Client: What surface does this binder cover on its target?

Consultant: The target is a BrnT family toxin from Pseudomonadota. The 78-residue helical minibinder covers strands bearing both hydrophobic and charged side chains, an adjoining loop, and flanking helices rich in basic residues.

Client: Here is the target sequence: MEIEFDPAKDEINREKHGASLALAEDVLSDPGRIDLVDTRIDYSEDRTVTYGRVKGRVWVCVFTRRGSAYRPISGRKANDRETKRYHDTPR

And here is the starting binder: QERARVRRRLFRQLDEGVDDAYDVDLEQMPPSLIEPIVDATRALRELDRSPDVEEAQREVRRALRRFRREFQRAARQQ

Computed backbone of the complex, before any changes:
Amino acid sequence: MEIEFDPAKDEINREKHGASLALAEDVLSDPGRIDLVDTRIDYSEDRTVTYGRVKGRVWVCVFTRRGSAYRPISGRKANDRETKRYHDTPR
Amino acid sequence: QERARVRRRLFRQLDEGVDDAYDVDLEQMPPSLIEPIVDATRALRELDRSPDVEEAQREVRRALRRFRREFQRAARQQ
Repeated sequence: MEIEFDPAKDEINREKHGASLALAEDVLSDPGRIDLVDTRIDYSEDRTVTYGRVKGRVWVCVFTRRGSAYRPISGRKANDRETKRYHDTPR
Repeated sequence: QERARVRRRLFRQLDEGVDDAYDVDLEQMPPSLIEPIVDATRALRELDRSPDVEEAQREVRRALRRFRREFQRAARQQ
């Protein structure tokens, strides 16, 4: 799995959410993860919002794809509603 | 070209704003939040064809201000 991210976006994410964008590797490694492709925004590549469990906590990572690489743009802890959605979604 | 540089700068501003919008729950991106993003995107495309770069920039900035207002409203409802 190839992860690439902008160091400036990583710094912003650390300041806002207390986590490195490198966390995306762990989120994407969750076999129970939920992927939602957001097609509402057409100025650039579609964004994928992924909900994945890392060390007992549900996280939300937003990323794009560039070739074979995943490019995370944000990552944060899921709120209570998002966490419940993760656990309640059949799969 | 200078126009391309202006477009890239404004695109980054839009992209950063949209990234911030994903800080809220995905369901907090209603049509009223999406529409200003679409408008800003259209304005950026018109920038390439506009004979008046300053006016085109103002149009993009106007759409971005609308987007920020809708984002603030959505964030209050979190």

How are its mutations judged?

Consultant: Each trial is compared with the parent sequence, meaning the best design so far. All structures are models, and the effects on binding are computed from them, not measured.

Client: What do E27D and I34L do?

Consultant: Computed binding is about the same, so the parent sequence stays. In the binder's loop, the shorter Asp27 keeps the salt bridges to target Arg81 and Arg85. On helix 2, Leu34 still rests against target Arg40 and also reaches Ile41. Both mutations preserve the original chemistry.

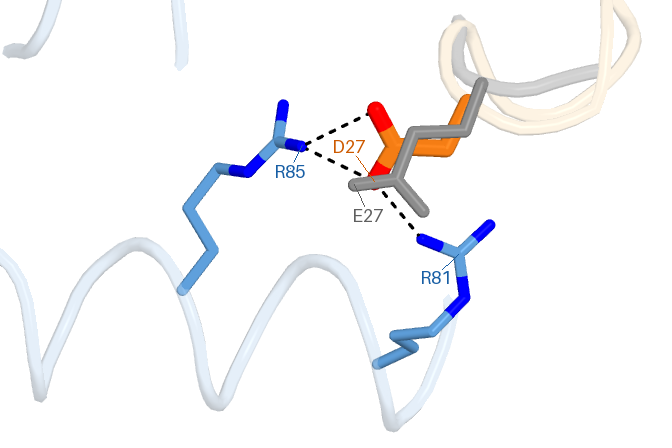
E27D beside target Arg81 and Arg85, with the old side chain gray, the new one orange and target residues blue. In every panel, a dashed line is a polar contact in that particular model; the text goes by what most predictions agree on, which may be fewer bonds.

Client: What about V38L?

Consultant: Computed binding goes up, and the mutation is kept. On helix 2, valine only grazes target Arg40, while leucine also brushes Ile41 and Asp42. Binder Asp23 gains a hydrogen bond to target Ser74, but other contacts disappear, so the cause is unclear.

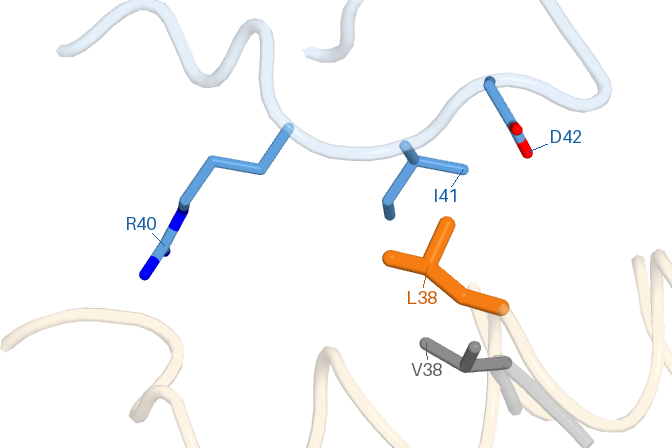
V38L beside target Arg40, Ile41 and Asp42.

Client: And D15W with I34Q?

Consultant: Predicted binding is far weaker, so both are dropped. In the parent sequence, Asp15 on helix 1 hydrogen-bonds to target Tyr43 and pairs with Arg47, while binder Ile34 lies against target Arg40 and Ile41. The variant cannot be placed reliably, so blaming lost charge or lost packing is conjecture.

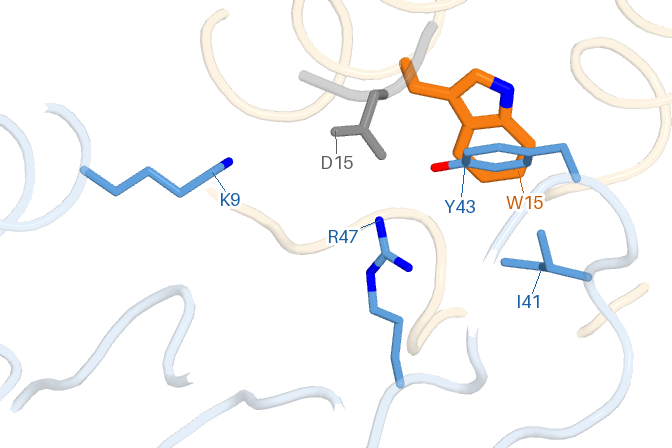
D15W overlaid on the earlier design's pose, with target Lys9, Ile41, Tyr43 and Arg47.

Client: How do L38N and R45K fare?

Consultant: Predicted binding is stronger, and both enter the parent sequence. Where leucine made glancing contact, Asn38 hydrogen-bonds to the backbone of target Arg40 and Asp42. Binder Lys45 loses arginine's salt bridge to Asp42 and finds no lasting partner. An amide suits exposed loop backbone and plausibly explains the gain, though this trial does not separate the mutations.

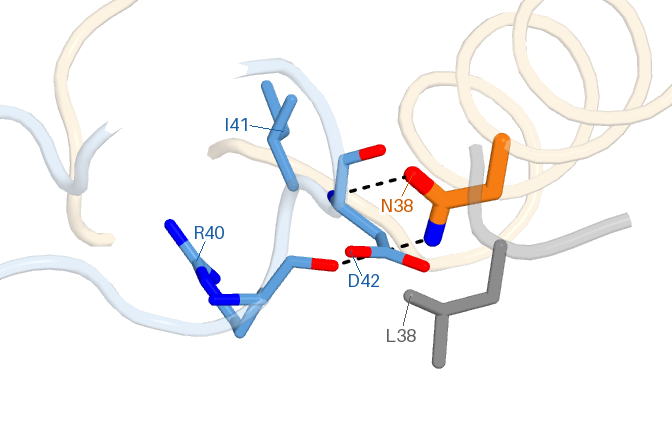
L38N with target Arg40, Ile41 and Asp42.

Client: What happens with D23F and E27D?

Consultant: Computed binding goes down sharply, and neither is kept. Asp23 on helix 1 pairs with target Lys16 and hydrogen-bonds to His17; phenylalanine instead meets Ile12, Ile73 and Ser74, and the binder shifts. Binder residue 27 trades target Arg85 for Arg76 and nears the like-charged Glu82. Since E27D was tolerated earlier, D23F is the likelier cause.

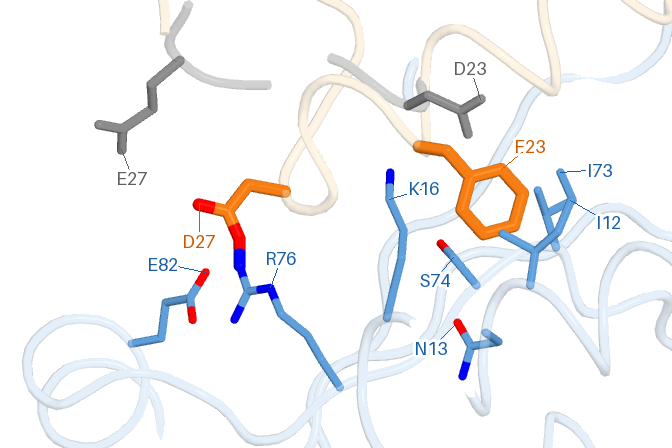
D23F and E27D, with the old binder overlaid on the new pose, near target Ile12, Lys16, Ile73, Ser74, Arg76 and Glu82.

Client: And D15R alone?

Consultant: Predicted binding is much weaker, so Asp15 stays. Arginine still touches target Tyr43 but loses aspartate's hydrogen bond to it and the salt bridge to Lys9. It also approaches target Arg66, and the pose moves. This basic patch probably repels a positive side chain.

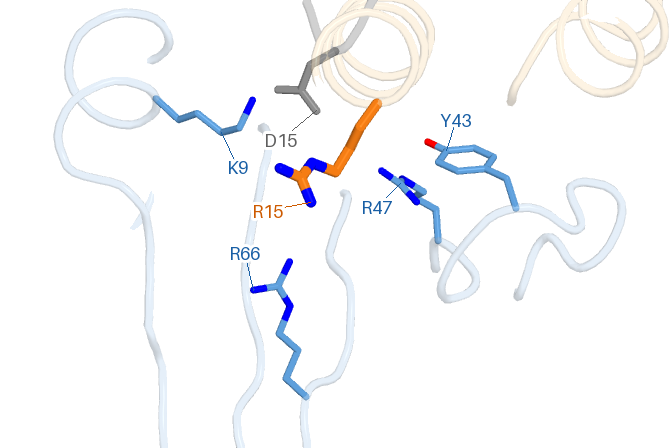
D15R among target Lys9, Tyr43, Arg47 and Arg66.

Client: What comes of F11I and V18R?

Consultant: Computed binding hardly changes, and the parent sequence stands. On helix 1, Ile11 loses phenylalanine's contact with target Tyr43. Binder Arg18 gives up valine's contact with target Ile41, keeps Tyr43 and hydrogen-bonds to the Asp42 backbone. Gains and losses may cancel.

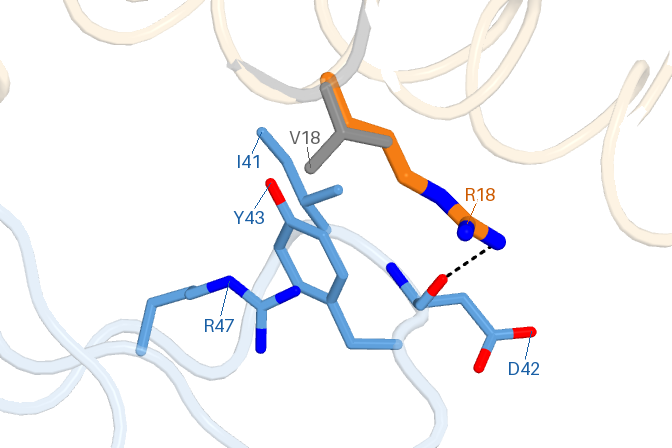
V18R with target Ile41, Asp42, Tyr43 and Arg47.

Client: How about I34R with N38L?

Consultant: Computed binding goes down a long way, and the pair is discarded. Arg34 replaces packing against target Arg40 with a hydrogen bond to its backbone and a salt bridge to Asp42. Binder Leu38, however, loses asparagine's backbone hydrogen bonds. That fits a valuable role for Asn38, although Arg34 may carry its own cost.

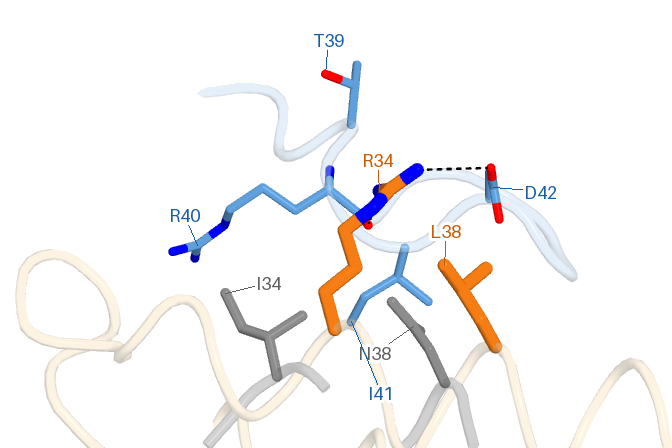
I34R and N38L along target Thr39, Arg40, Ile41 and Asp42.

Client: What do V18Y and Y22E give?

Consultant: Far weaker predicted binding, so neither carries forward. Tyr22 on helix 1 hydrogen-bonds to target Asp38 and nestles among Ile41, Arg47, Val49 and Val62. Glutamate pairs with Arg47 and makes other polar contacts, but abandons Asp38, Ile41 and Val49. Binder Tyr18 adds contacts with target Arg47 and Ser44. Losing the ring at 22 probably leaves hydrophobic surface poorly covered, though bulk at 18 could also hurt.

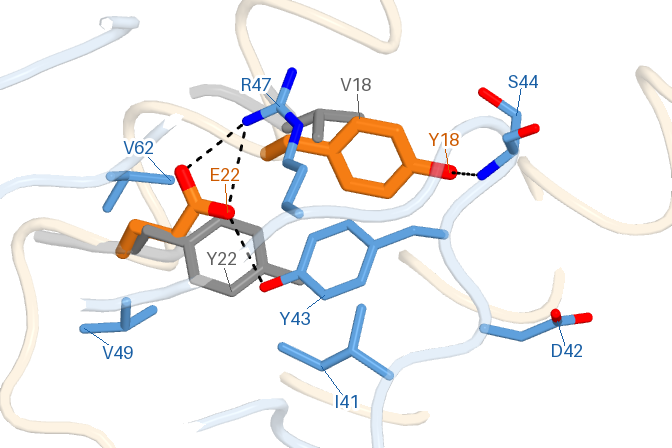
V18Y and Y22E with target Ile41, Tyr43, Ser44, Arg47, Val49 and Val62.

Client: And L26P with M29L?

Consultant: Computed binding goes down steeply, leaving the parent sequence unchanged. In the binder's loop, Leu26 touches target Leu36, Asp38 and Val49, and its backbone hydrogen-bonds to Arg40. Proline touches Val49 and Val62 and lacks that bond. Binder Leu29 reproduces methionine's contacts with target Arg40, so suspicion falls on proline's constrained backbone.

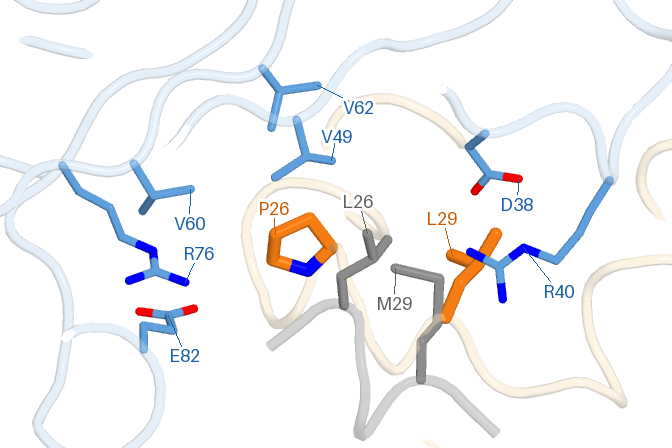
L26P and M29L near target Asp38, Arg40, Val49 and Val62.

Client: What about D15V and N38V?

Consultant: Predicted binding is much weaker, and both are rejected. No dependable pose emerges. Valine's side chain cannot supply Asp15's polar bonds to target Lys9 and Tyr43, or Asn38's to the target loop, so either loss could matter.

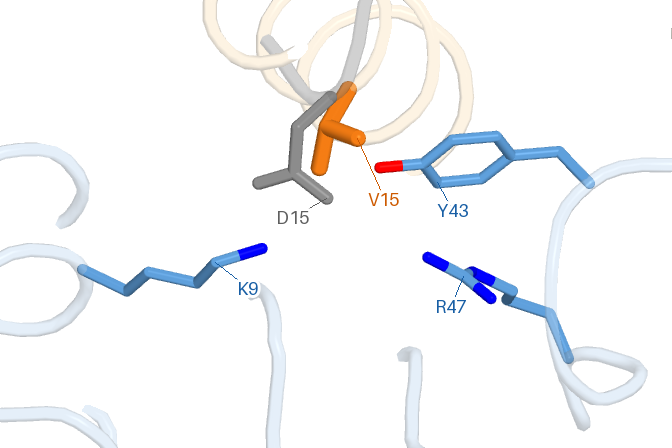
D15V overlaid on the earlier design's pose, with target Lys9, Tyr43 and Arg47.

Client: How does E27I do?

Consultant: Computed binding goes down, so Glu27 remains. Isoleucine lies against target Arg81, Glu82 and Arg85 but cannot form glutamate's salt bridge to Arg85. Together with the earlier tolerance of aspartate, this suggests that negative charge is useful here.

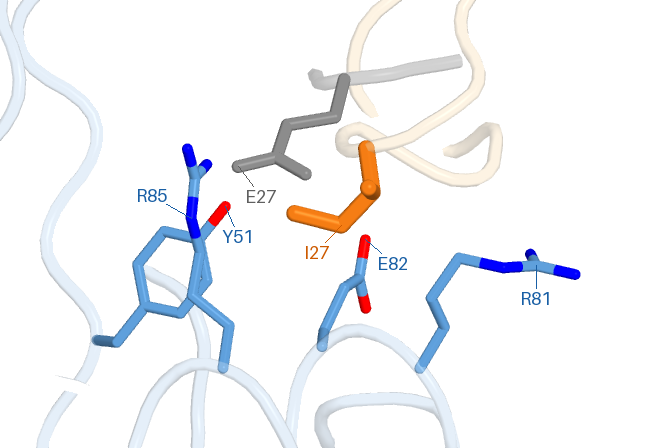
E27I beside target Tyr51, Arg81, Glu82 and Arg85.

Client: And D19W with Y22W?

Consultant: Predicted binding is far weaker, and neither is adopted. Asp19 on helix 1 ordinarily pairs with target Lys9 and touches Ile73, while binder Tyr22 covers the strands. Tryptophans may be too bulky here, but the variant's placement is too uncertain to tell.

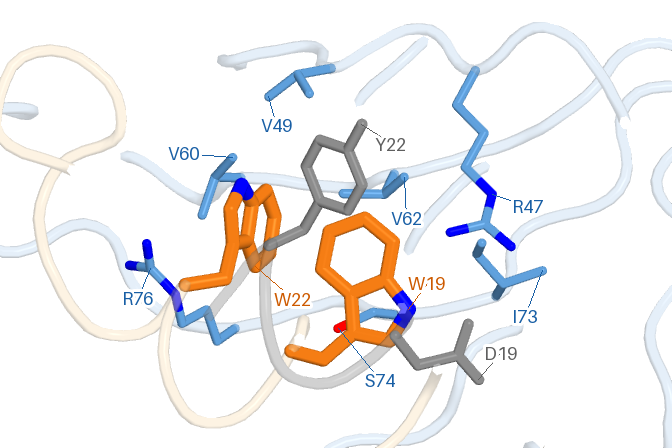
D19W and Y22W with target Arg47, Val49, Val62, Ile73 and Arg76.

Client: What happens with L14Y and D19F?

Consultant: Computed binding goes down heavily, so the parent sequence holds. Binder Leu14 had rested against target Tyr43, and the new contacts cannot be trusted. As in the previous trial, an aromatic ring replaces Asp19, hinting that its salt bridge matters, though neither trial isolates it.

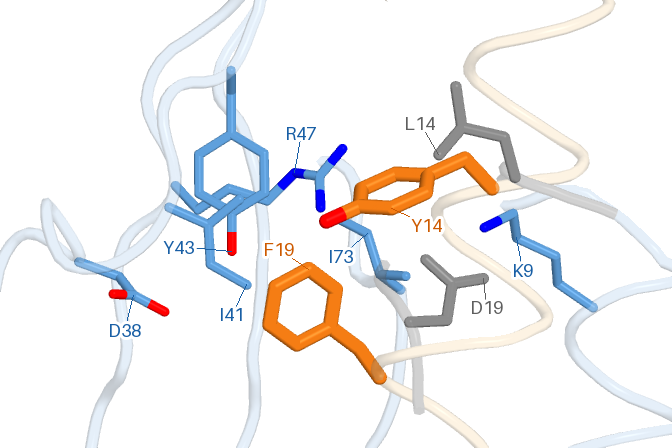
L14Y and D19F near target Lys9, Tyr43, Arg47 and Ile73.

Client: What does F11Y do?

Consultant: Predicted binding is essentially level, and Phe11 stays. Either ring leans on target Tyr43, and the added hydroxyl finds no hydrogen-bond partner on the target.

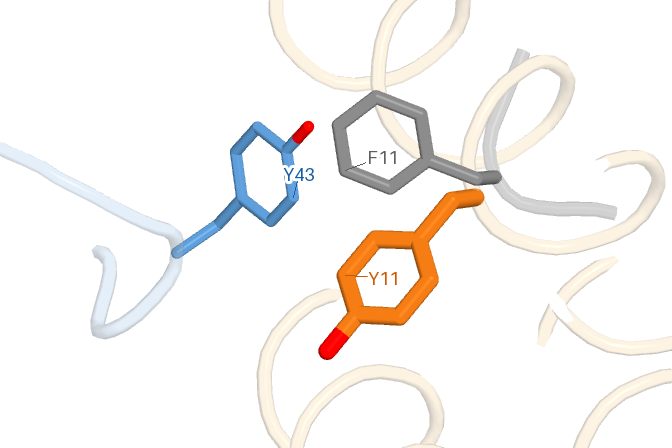
F11Y beside target Tyr43.

Client: And L26I with V53I?

Consultant: Computed binding goes up, and both are kept. Ile26 retains leucine's packing against target Asp38 and Val49 and the backbone hydrogen bond to Arg40, but loses Leu36. Binder residue 53, on helix 3, has no stable target contact before or after. The contacts do not explain the gain, and neither mutation can be credited alone.

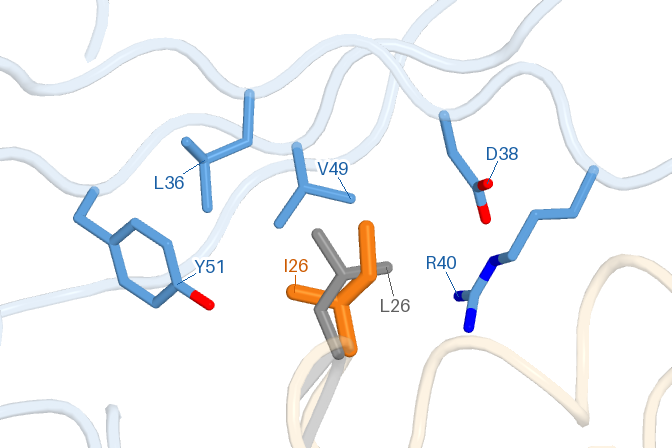
L26I with target Leu36, Asp38, Arg40, Val49 and Tyr51.

Client: Which design is best overall?

Consultant: The one carrying L26I, V38N, R45K and V53I relative to the start. Its predicted binding is far stronger than the starting binder's, and its interface is modelled with confidence. Its sequence is: QERARVRRRLFRQLDEGVDDAYDVDIEQMPPSLIEPINDATRALKELDRSPDIEEAQREVRRALRRFRREFQRAARQQ

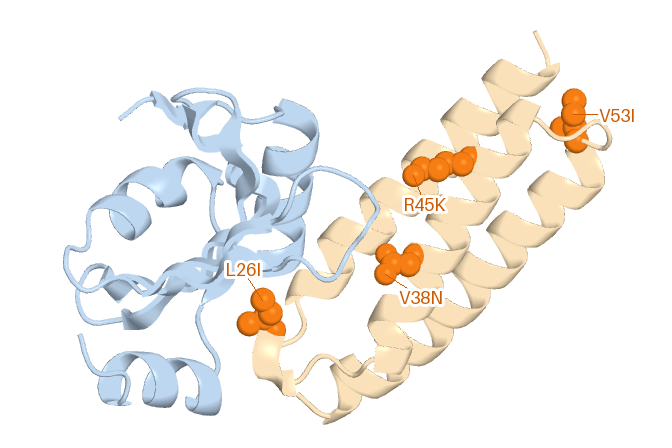
The final complex, with the target pale blue, the binder pale orange and side chains that differ from the start as orange spheres.

Client: So what does this target want from a binder?

Consultant: The predictions favor a packed center bordered by acids. Binder Tyr22 covers target Ile41, Val49 and Val62 while hydrogen-bonding to Asp38. Binder Asp15, Asp19 and Asp23 meet the basic surface formed by target Lys9, Arg47 and Lys16, and binder Glu27 pairs with target Arg85. Single mutations support the acids at 15 and 27; the evidence for 19, 22 and 23 comes from paired changes.

Along the target loop from Arg40 to Tyr43, the predictions favor asparagine at binder position 38 to bond with the backbone, surrounded by hydrophobic contacts such as Leu14 and Ile34. A branched hydrophobic residue suits binder position 26, while 11 tolerates some variety.

They argue against positive charge at 15 and against exchanging the interface acids for hydrophobic residues. More tentatively, they disfavor replacing Tyr22 or putting proline at 26. A new salt bridge is no guarantee of stronger predicted binding when existing packing or hydrogen bonds are lost along with it.